The starting design is an antibody Fv, made of a heavy-chain (HC) and a light-chain (LC) variable domain, and it has no reliably predicted position on its target, a PF04365 family protein from Leptospira. All structures and binding outcomes here are computed predictions, and none comes from an assay.

Target: MNLLEDVFKRNIRITLERRRHFEEDHPEMFGQDEKIAECLSQPDQVRISKADSSVELFYKLFEATPVGRKYLCAVIKNRGEDLFLVTAYFTDKVKEGVVLYG

Starting design: VH: EVQLVESGGGLVQPGGSLRLSCAASGFTSSLSLTHWVRQSPGKGLEWVARIFLPNGSTRYADSVKGRFTISADTSKNTAYLQMNSLRAEDTAIYYCSRETVSDGDRAQYWGQGTLVTVSS VL: DIQMTQSPILLSASVGDRVTITCRASQDIFESLAWYQQRTNGSPRLLIYSADDLESGVPSRFSGSRSGTDFTLTISSLQPEDIADYYCQQSFEGLRTFGAGTKVEIK

The predicted pose of the binder on its target:
């Protein structure tokens, strides 16, 4: 289990179990730990999910990834005193939501 | 211009084997997730397996684990489904689908399907 | 395992009607849900991805929405060419589970 600091100086919990799950569902994310850390600490934008106000979406554009020029989206669940990474993936699209940063 | 074409379906006895092919053309990138999805007569869609072409990562539905193997030949832009120990409940139309964006919830391209009939 | 409960199984409506189809996930799948259309003897066609994003080339009468674990596909004005089966599919974790399907027909 790792802790990563985000742009807001909050500790984001990343468990081995969660990492295994999103790497299995998004196999292009294997080996992308540094990009995930960079997305959390230096995102282009952070948005609150329209569908779930406890979910925050961190986006950063990367010019080179295993699948080309893509945004990395890191999905954070905020439970107050516990913030954790739910999943991460590459995407062409930034979802709508209330802007928290950027 | 983008096409997926399945082949290799047919009639086979229980316990037999078949290999399905999914030939892709018109794609400008080999970076993709390729899926197999099947549909039994008069029933809904059932996801079967997927492969991520750059590194060969695979996943399987529990109903086919140990019997089916998904693979790919990137030089031919073709994915395969090797089906062994076939059972009557494997009778279905088998579709391949491909994603050119790796967000996992966007199976944008589909073939026309190939019929597999498992019957004595 | 994630279960997708889709309803109704059969939907009869008139041309021009607003129709809705729902899927409920057995656990939080966030926005990892897609909607597919399948016409008789046709292949599945992607309509909506990431819960509410319209696929390119899909008519704007189709829309998707999410409220927690409840997802809705809406056709704002049903057309004859919308006669088809409709499926939701989750892609969050584990198996990529489809709902059981909804048959839409014109009465």
């Amino acid at each position: 289990m790792n802790l990563l600091e985000d742009v807001f100086k909050r500790n984001i919990r990343i468990t081995l179990e969660r990492r295994r799950h999103f790497e299995e569902d998004h196999p292009e994310m294997f080996g992308q730990d540094e990009k995930i850390a960079e997305c959390l600490s230096q995102p282009d934008q952070v948005r609150i999910s329209k569908a779930d106000s406890s979910v925050e979406l961190f986006y950063k554009l990367f010019e080179a990834t295993p699948v080309g020029r893509k945004y990395l989206c890191a999905v954070i669940k905020n439970r107050g005193e516990d913030l954790f990474l739910v999943t991460a993936y590459f995407t062409d699209k930034v979802k709508e939501g209330v802007v928290l940063y950027g | 211009e983008v096409q997926l074409v399945e082949s290799g379906g047919g009639l086979v006895q229980p316990g037999g084997s078949l290999r399905l092919s999914c030939a892709a053309s018109g794609f400008t990138s080999s970076l993709s997730l390729t899926h197999w999805v099947r549909q039994s007569p008069g029933k809904g869609l059932e996801w079967v397996a997927r492969i991520f072409l750059p590194n060969g990562s695979t996943r399987y539905a529990d109903s086919v684990k140990g019997r089916f193997t998904i693979s790919a030949d990137t030089s031919k832009n073709t994915a395969y489904l090797q089906m062994n120990s076939l059972r009557a409940e494997d009778t279905a139309i088998y579709y391949c689908s491909r994603e050119t964006v790796s967000d996992g919830d966007r199976a944008q391209y589909w073939g026309q399907g190939t019929l597999v009939t498992v019957s004595s | 395992d994630i279960q997708m409960t889709q309803s109704p199984i059969l939907l009869s409506a008139s041309v021009g009607d607003r129709v809705t189809i729902t899927c409920r996930a057995s656990q939080d799948i966030f926005e990892s849900l897609a909607w597919y259309q399948q016409r008789t003897n046709g292949s599945p066609r992607l309509l909506i991805y990431s819960a509410d994003d319209l696929e390119s080339g899909v008519p704007s009468r189709f829309s998707g929405s999410r409220s927690g674990t409840d997802f809705t596909l809406t056709i704002s004005s049903l057309q004859p060419e919308d006669i088809a089966d409709y499926y939701c599919q989750q892609s969050f974790e584990g198996l990529r589970t489809f709902g059981a399907g909804t048959k839409v027909e014109i009465k």

Numbering is sequential along each chain rather than by an antibody scheme. Binder residues carry HC or LC, and all others belong to the target. Each design is built on and compared with the reference, the best design so far.

The first substitution is HC Val101→Pro in CDR-H3, where the valine has no contacts that can be assigned. Is it worth pursuing? Yes, it is predicted to bind better and becomes the reference. The proline rests against target Val67, and its ring may stiffen the loop into a shape that fits.

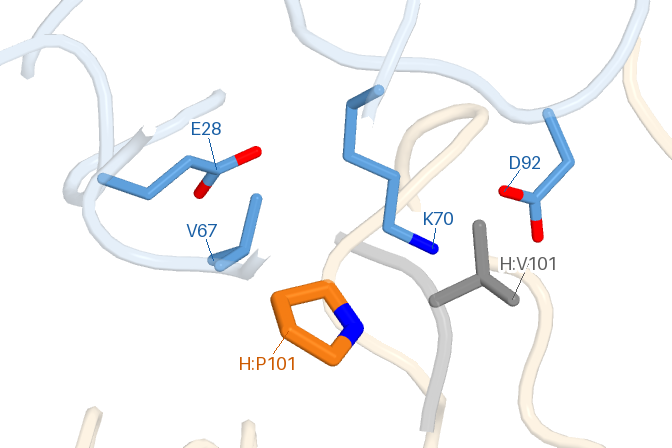
HC Val101→Pro near target Glu28, Val67, Lys70 and Asp92, with the old side chain gray, the new one orange and target residues blue. Here and below, any dashes link polar atoms that lie close in one sampled model; the text follows the consensus of the predictions, so the two can differ.

HC Leu31, in CDR-H1, lies against target Pro66 and Val67. Does HC Leu31→Tyr make a stronger or weaker binder? Neither: it is predicted to be about on par, so the reference stays. The tyrosine touches only Pro66, apparently gaining nothing from its size here.

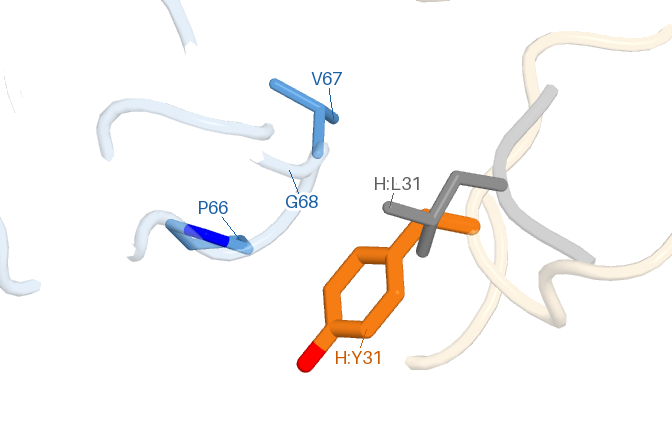
HC Leu31→Tyr beside target Pro66, Val67 and Gly68.

HC Pro54, in CDR-H2, makes no lasting contact, while HC Ser102 grazes target Lys70 and Phe90 through Asp92. Do HC Pro54→Tyr and HC Ser102→Gly together raise, lower or preserve binding? They raise it in the prediction, and both are kept. The tyrosine finds no steady partner and the glycine touches only lightly, but target Lys70 gains a hydrogen bond from the HC Pro101 backbone and a salt bridge with HC Asp103. Glycine may let the loop resettle, though neither substitution is tested alone.

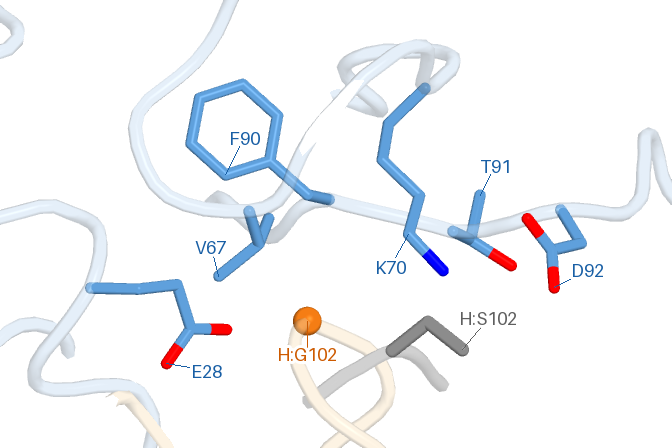
HC Ser102→Gly among target Glu28, Val67, Lys70, Phe90, Thr91 and Asp92.

The next design combines HC Leu31→Tyr, HC Asp103→Asn, HC Ala107→Leu and LC Phe30→Leu. HC Leu31 still touches Pro66 and Val67, and HC Asp103 bonds with Lys70 and Thr91 but sits near the like-charged Asp92. HC Ala107 has no steady contact, and LC Phe30, in CDR-L1, meets Val55 and Val86. Is this combination worth pursuing? Yes, predicted binding improves, and all four carry forward.

HC Tyr31 now covers Glu28, Pro66 and Val67, LC Leu30 meets Val55 and Val75, and HC Leu107 stays clear of the target. The asparagine gives up the salt bridge but removes a likely repulsion. The credit cannot be divided.

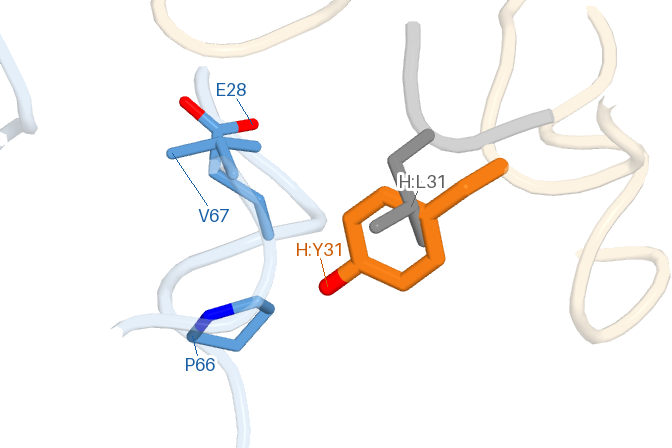
HC Leu31→Tyr with target Glu28, Pro66 and Val67.

With HC Tyr31 lying across Glu28, Pro66 and Val67, is HC Tyr31→Gln stronger or weaker? It is predicted to be weaker and is dropped. Glutamine hydrogen-bonds to the Pro66 backbone, which probably cannot repay the lost ring packing.

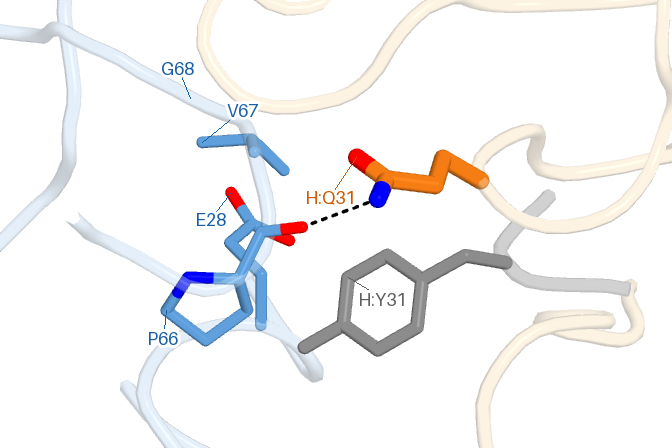
HC Tyr31→Gln near target Glu28, Pro66, Val67 and Gly68.

Another design joins HC Thr34→Val, at a position without steady contact, to HC Pro101→Val, HC Gly102→Ser and HC Asn103→Asp. The proline touches Glu28 and Val67, the glycine backbone bonds to Glu28 and Lys70, and the asparagine brushes Lys70 and Asp92. What happens to binding? It falls sharply in the prediction, and the reference stays. No reliable pose remains. Three substitutions restore starting residues, suggesting that this stretch of CDR-H3 helps seat the antibody, although HC Val34 may contribute to the loss.

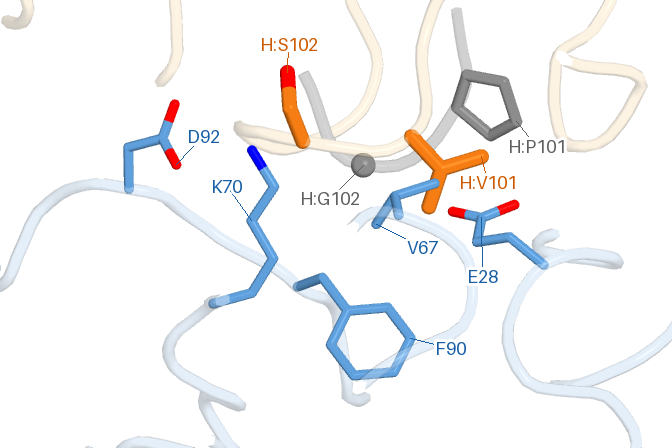
HC Gly102→Ser and HC Pro101→Val near target Glu28, Val67, Lys70, Phe90 and Asp92.

LC Ser32, in CDR-L1, has no steady partner. Is LC Ser32→Leu worth pursuing? Yes, it is expected to bind better and becomes the reference. The leucine reaches target Tyr89, as LC Leu30 now does too, plausibly burying that strand's aromatic ring between nonpolar side chains.

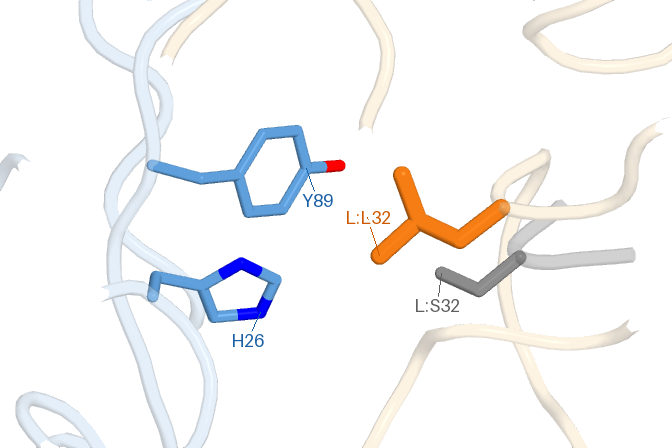
LC Ser32→Leu beside target His26 and Tyr89.

HC Tyr31 now adds a hydrogen bond to the Glu28 backbone to its packing, and LC Leu30 touches Leu57, Val75 and Tyr89. Is a design with HC Tyr31→Glu and LC Leu30→Ser stronger or weaker? Much weaker, by prediction, so neither is kept. The glutamate retains Pro66 and Val67 but loses Glu28, which may repel it, while the serine only skims Tyr89. Either loss could matter.

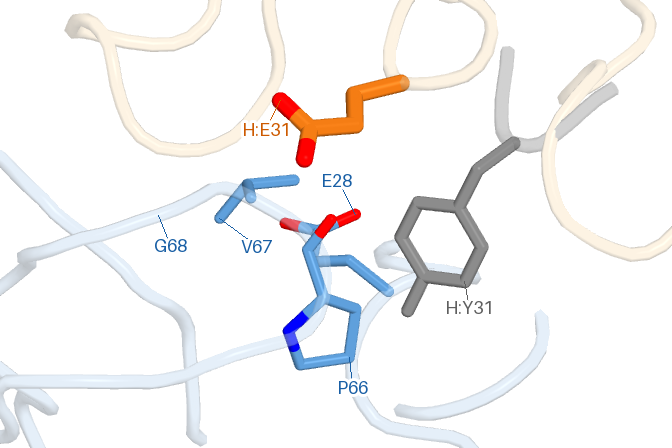
HC Tyr31→Glu near target Glu28, Pro66, Val67 and Gly68.

HC Glu99, in CDR-H3, lacks a steady contact, and LC Glu93, in CDR-L3, grazes target Asp25. Do HC Glu99→Pro and LC Glu93→Ser raise, lower or preserve binding? They raise computed binding, and both enter the reference. Their own contacts are unchanged, but HC Tyr31 gains a bond to the target Phe30 backbone, HC Leu33 meets Glu28, and HC Arg50 meets Pro27. Loop stiffening or less negative charge near an acidic helix could explain this.

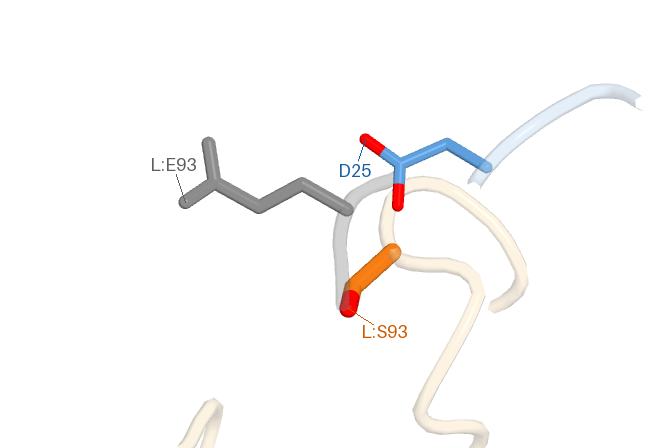
LC Glu93→Ser beside target Asp25.

Next, HC Tyr31→Met replaces the ring bonded to the backbone of target Glu28 and Phe30, and LC Ser93→Lys replaces a serine that brushes Asp25. Is the pair worth pursuing? No, it is predicted to bind far worse and is discarded. Methionine keeps only Pro66, and lysine forms no salt bridge with Asp25. Losing the tyrosine's ring and hydroxyl is a plausible cause, though it is not isolated.

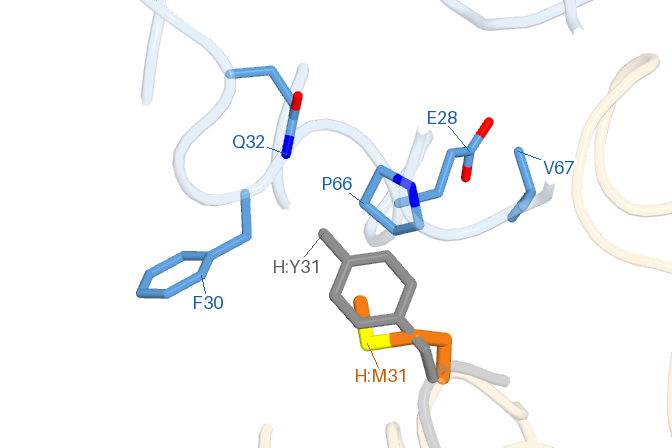
HC Tyr31→Met among target Glu28, Phe30, Gln32, Pro66 and Val67.

HC Phe52, in CDR-H2, sits against Pro27 and Glu28 of a target helix. Is HC Phe52→Trp stronger or weaker? Far weaker in the model, so phenylalanine stays. Tryptophan touches Pro27 and target Phe30 but leaves Glu28, and HC Tyr31 loses both backbone bonds. The larger ring seems to disturb its neighbors' fit.

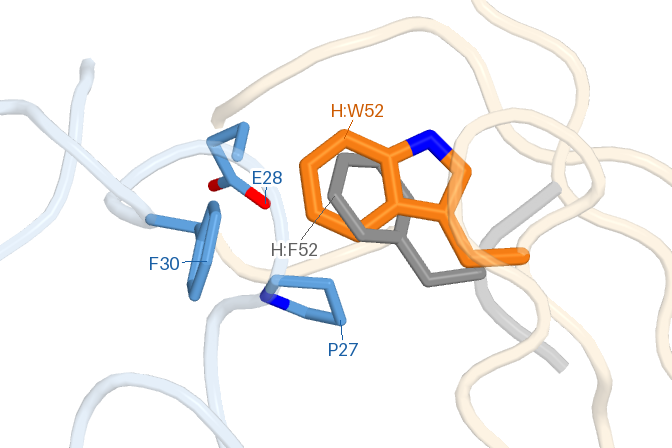
HC Phe52→Trp with target Pro27, Glu28 and Phe30.

The framework residue LC Tyr49 hydrogen-bonds to Asp92, and the backbone of LC Gly94, in CDR-L3, bonds to Asp25. How do LC Tyr49→Gln and LC Gly94→Asn affect binding? They lower it greatly in the prediction and are not kept. The pose becomes uncertain, so no new contacts can be described. The tyrosine's reach, the glycine's backbone freedom or both may be needed.

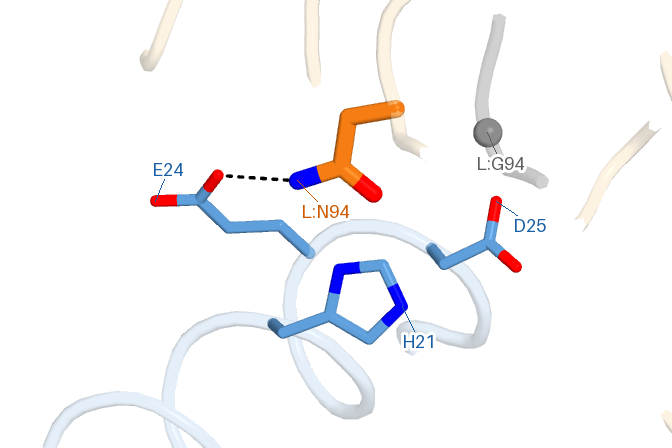
LC Gly94→Asn near target His21, Glu24 and Asp25.

LC Leu30 leans on Val75 and Tyr89. Is LC Leu30→Glu worth pursuing? No, its predicted binding is worse, and leucine stays. Glutamate bonds to target Ser49 and touches Leu57 but abandons both former partners. A charge probably suits this hydrophobic patch poorly.

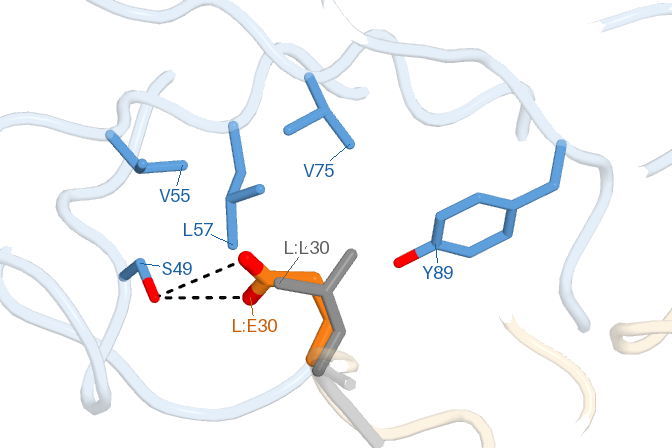
LC Leu30→Glu among target Ser49, Val55, Leu57, Val75 and Tyr89.

HC Phe52→Leu puts a smaller side chain where the ring meets Pro27 and Glu28. Is it stronger or weaker? It is computed to be much weaker and is set aside. Leucine holds only Pro27, and HC Tyr31 again loses its backbone bonds. Since a larger residue also fares badly, phenylalanine's particular shape appears to matter.

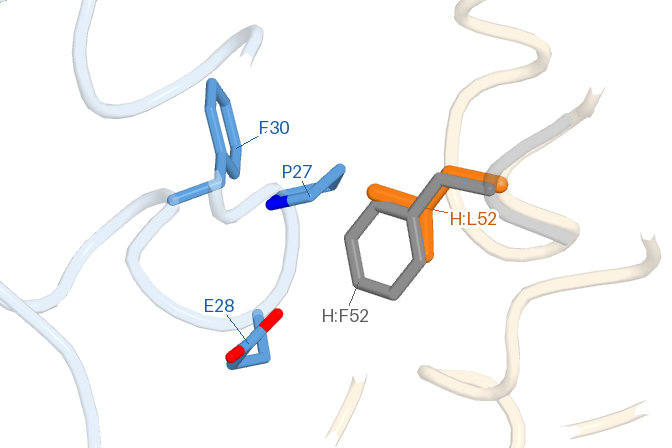
HC Phe52→Leu with target Pro27, Glu28 and Phe30.

HC Phe52→Ile alters the same contact, together with HC Pro101→Ala at Val67, LC Ser91→Gly where the serine grazes His26, and LC Arg96→Gln where there is no steady partner. Does this raise, lower or preserve binding? It lowers predicted binding, and the reference stands. Isoleucine keeps only Pro27 and the HC Tyr31 bonds disappear, while the other three positions keep their contact patterns. The contacts do not explain why the loss is milder than with leucine alone.

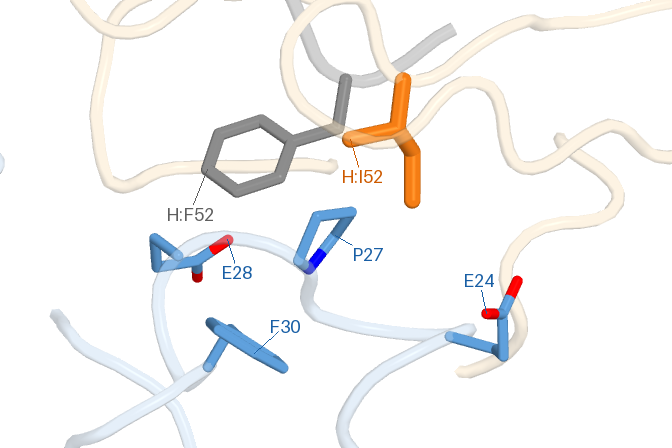
HC Phe52→Ile near target Glu24, Pro27, Glu28 and Phe30.

HC Leu33 touches Pro27 and Glu28, HC Tyr54 now lies on target Phe30, HC Asn103 bonds to Lys70 and Asp92, and LC Glu31 bonds to Tyr89 and touches Lys95. Is a design with HC Leu33→Tyr, HC Tyr54→Gly, HC Asn103→Ser and LC Glu31→Asp worth pursuing? No, it is predicted to bind far worse and is dropped. The new tyrosine bonds to Glu28, but the glycine and serine lose steady contact, and the aspartate keeps only Lys95. These shorter residues probably cannot reach their partners, though no single one can be blamed.

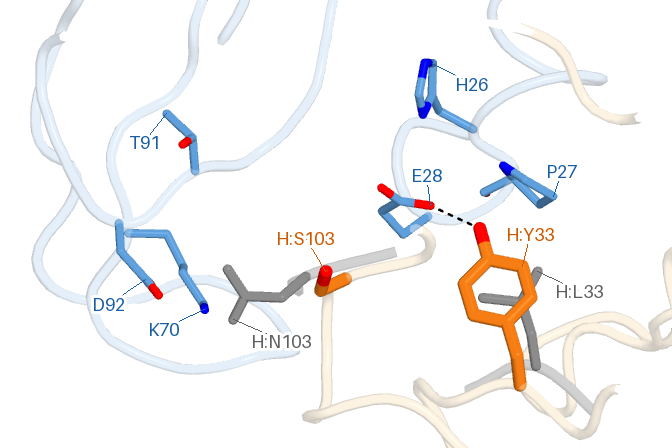
HC Leu33→Tyr and HC Asn103→Ser among target His26, Pro27, Glu28, Lys70, Thr91 and Asp92.

LC Ser93 only brushes Asp25. Is LC Ser93→Ile stronger or weaker? Neither, as predicted binding is about level, so serine stays. Isoleucine presses against Asp25 while HC Arg59 loses its bond to the Glu24 backbone, and these effects may cancel.

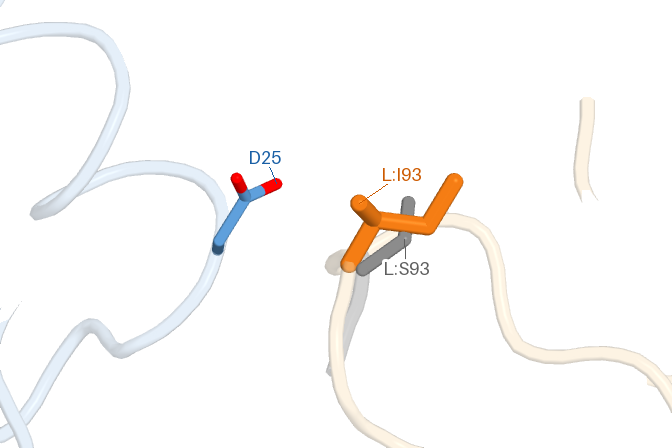
LC Ser93→Ile beside target Asp25.

The best design overall is the reference completed by HC Glu99→Pro and LC Glu93→Ser. It has a confidently modelled interface and is predicted to bind far better than the start.

Final design: VH: EVQLVESGGGLVQPGGSLRLSCAASGFTSSYSLTHWVRQSPGKGLEWVARIFLYNGSTRYADSVKGRFTISADTSKNTAYLQMNSLRAEDTAIYYCSRPTPGNGDRLQYWGQGTLVTVSS VL: DIQMTQSPILLSASVGDRVTITCRASQDILELLAWYQQRTNGSPRLLIYSADDLESGVPSRFSGSRSGTDFTLTISSLQPEDIADYYCQQSFSGLRTFGAGTKVEIK

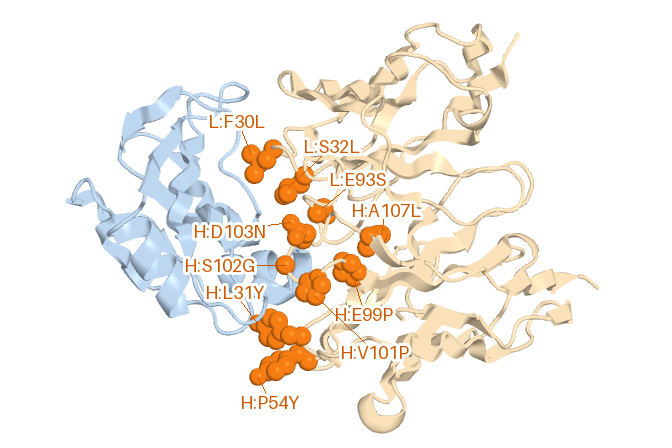
The final complex, with the target pale blue, the binder pale orange and side chains that differ from the start as orange spheres.

Against this target, the predictions favor closely fitted rings around Pro27, Glu28, Phe30, Pro66 and Val67. That means HC Phe52 and HC Tyr31, whose hydroxyl can bond to target backbone, supported by HC Leu33 and HC Tyr54. In CDR-H3 they favor a compact HC Pro101 and HC Gly102, followed by a neutral, polar HC Asn103 between Lys70 and Asp92. The patch at Val75 and Tyr89 suits the nonpolar LC Leu30 and LC Leu32.

Polar contacts complete the modelled interface. HC Arg50 and HC Arg59 face Glu24 and Asp25, LC Asp52 and LC Asp53 pair with the lysines at target positions 93 and 95, and LC Glu31 bonds to Tyr89. LC Tyr49 and LC Gly94 are best retained, although they are only tested together. The predictions argue against resizing HC Phe52, giving up the ring of HC Tyr31, placing a charge at LC position 30, or trading broad packing for a lone hydrogen bond.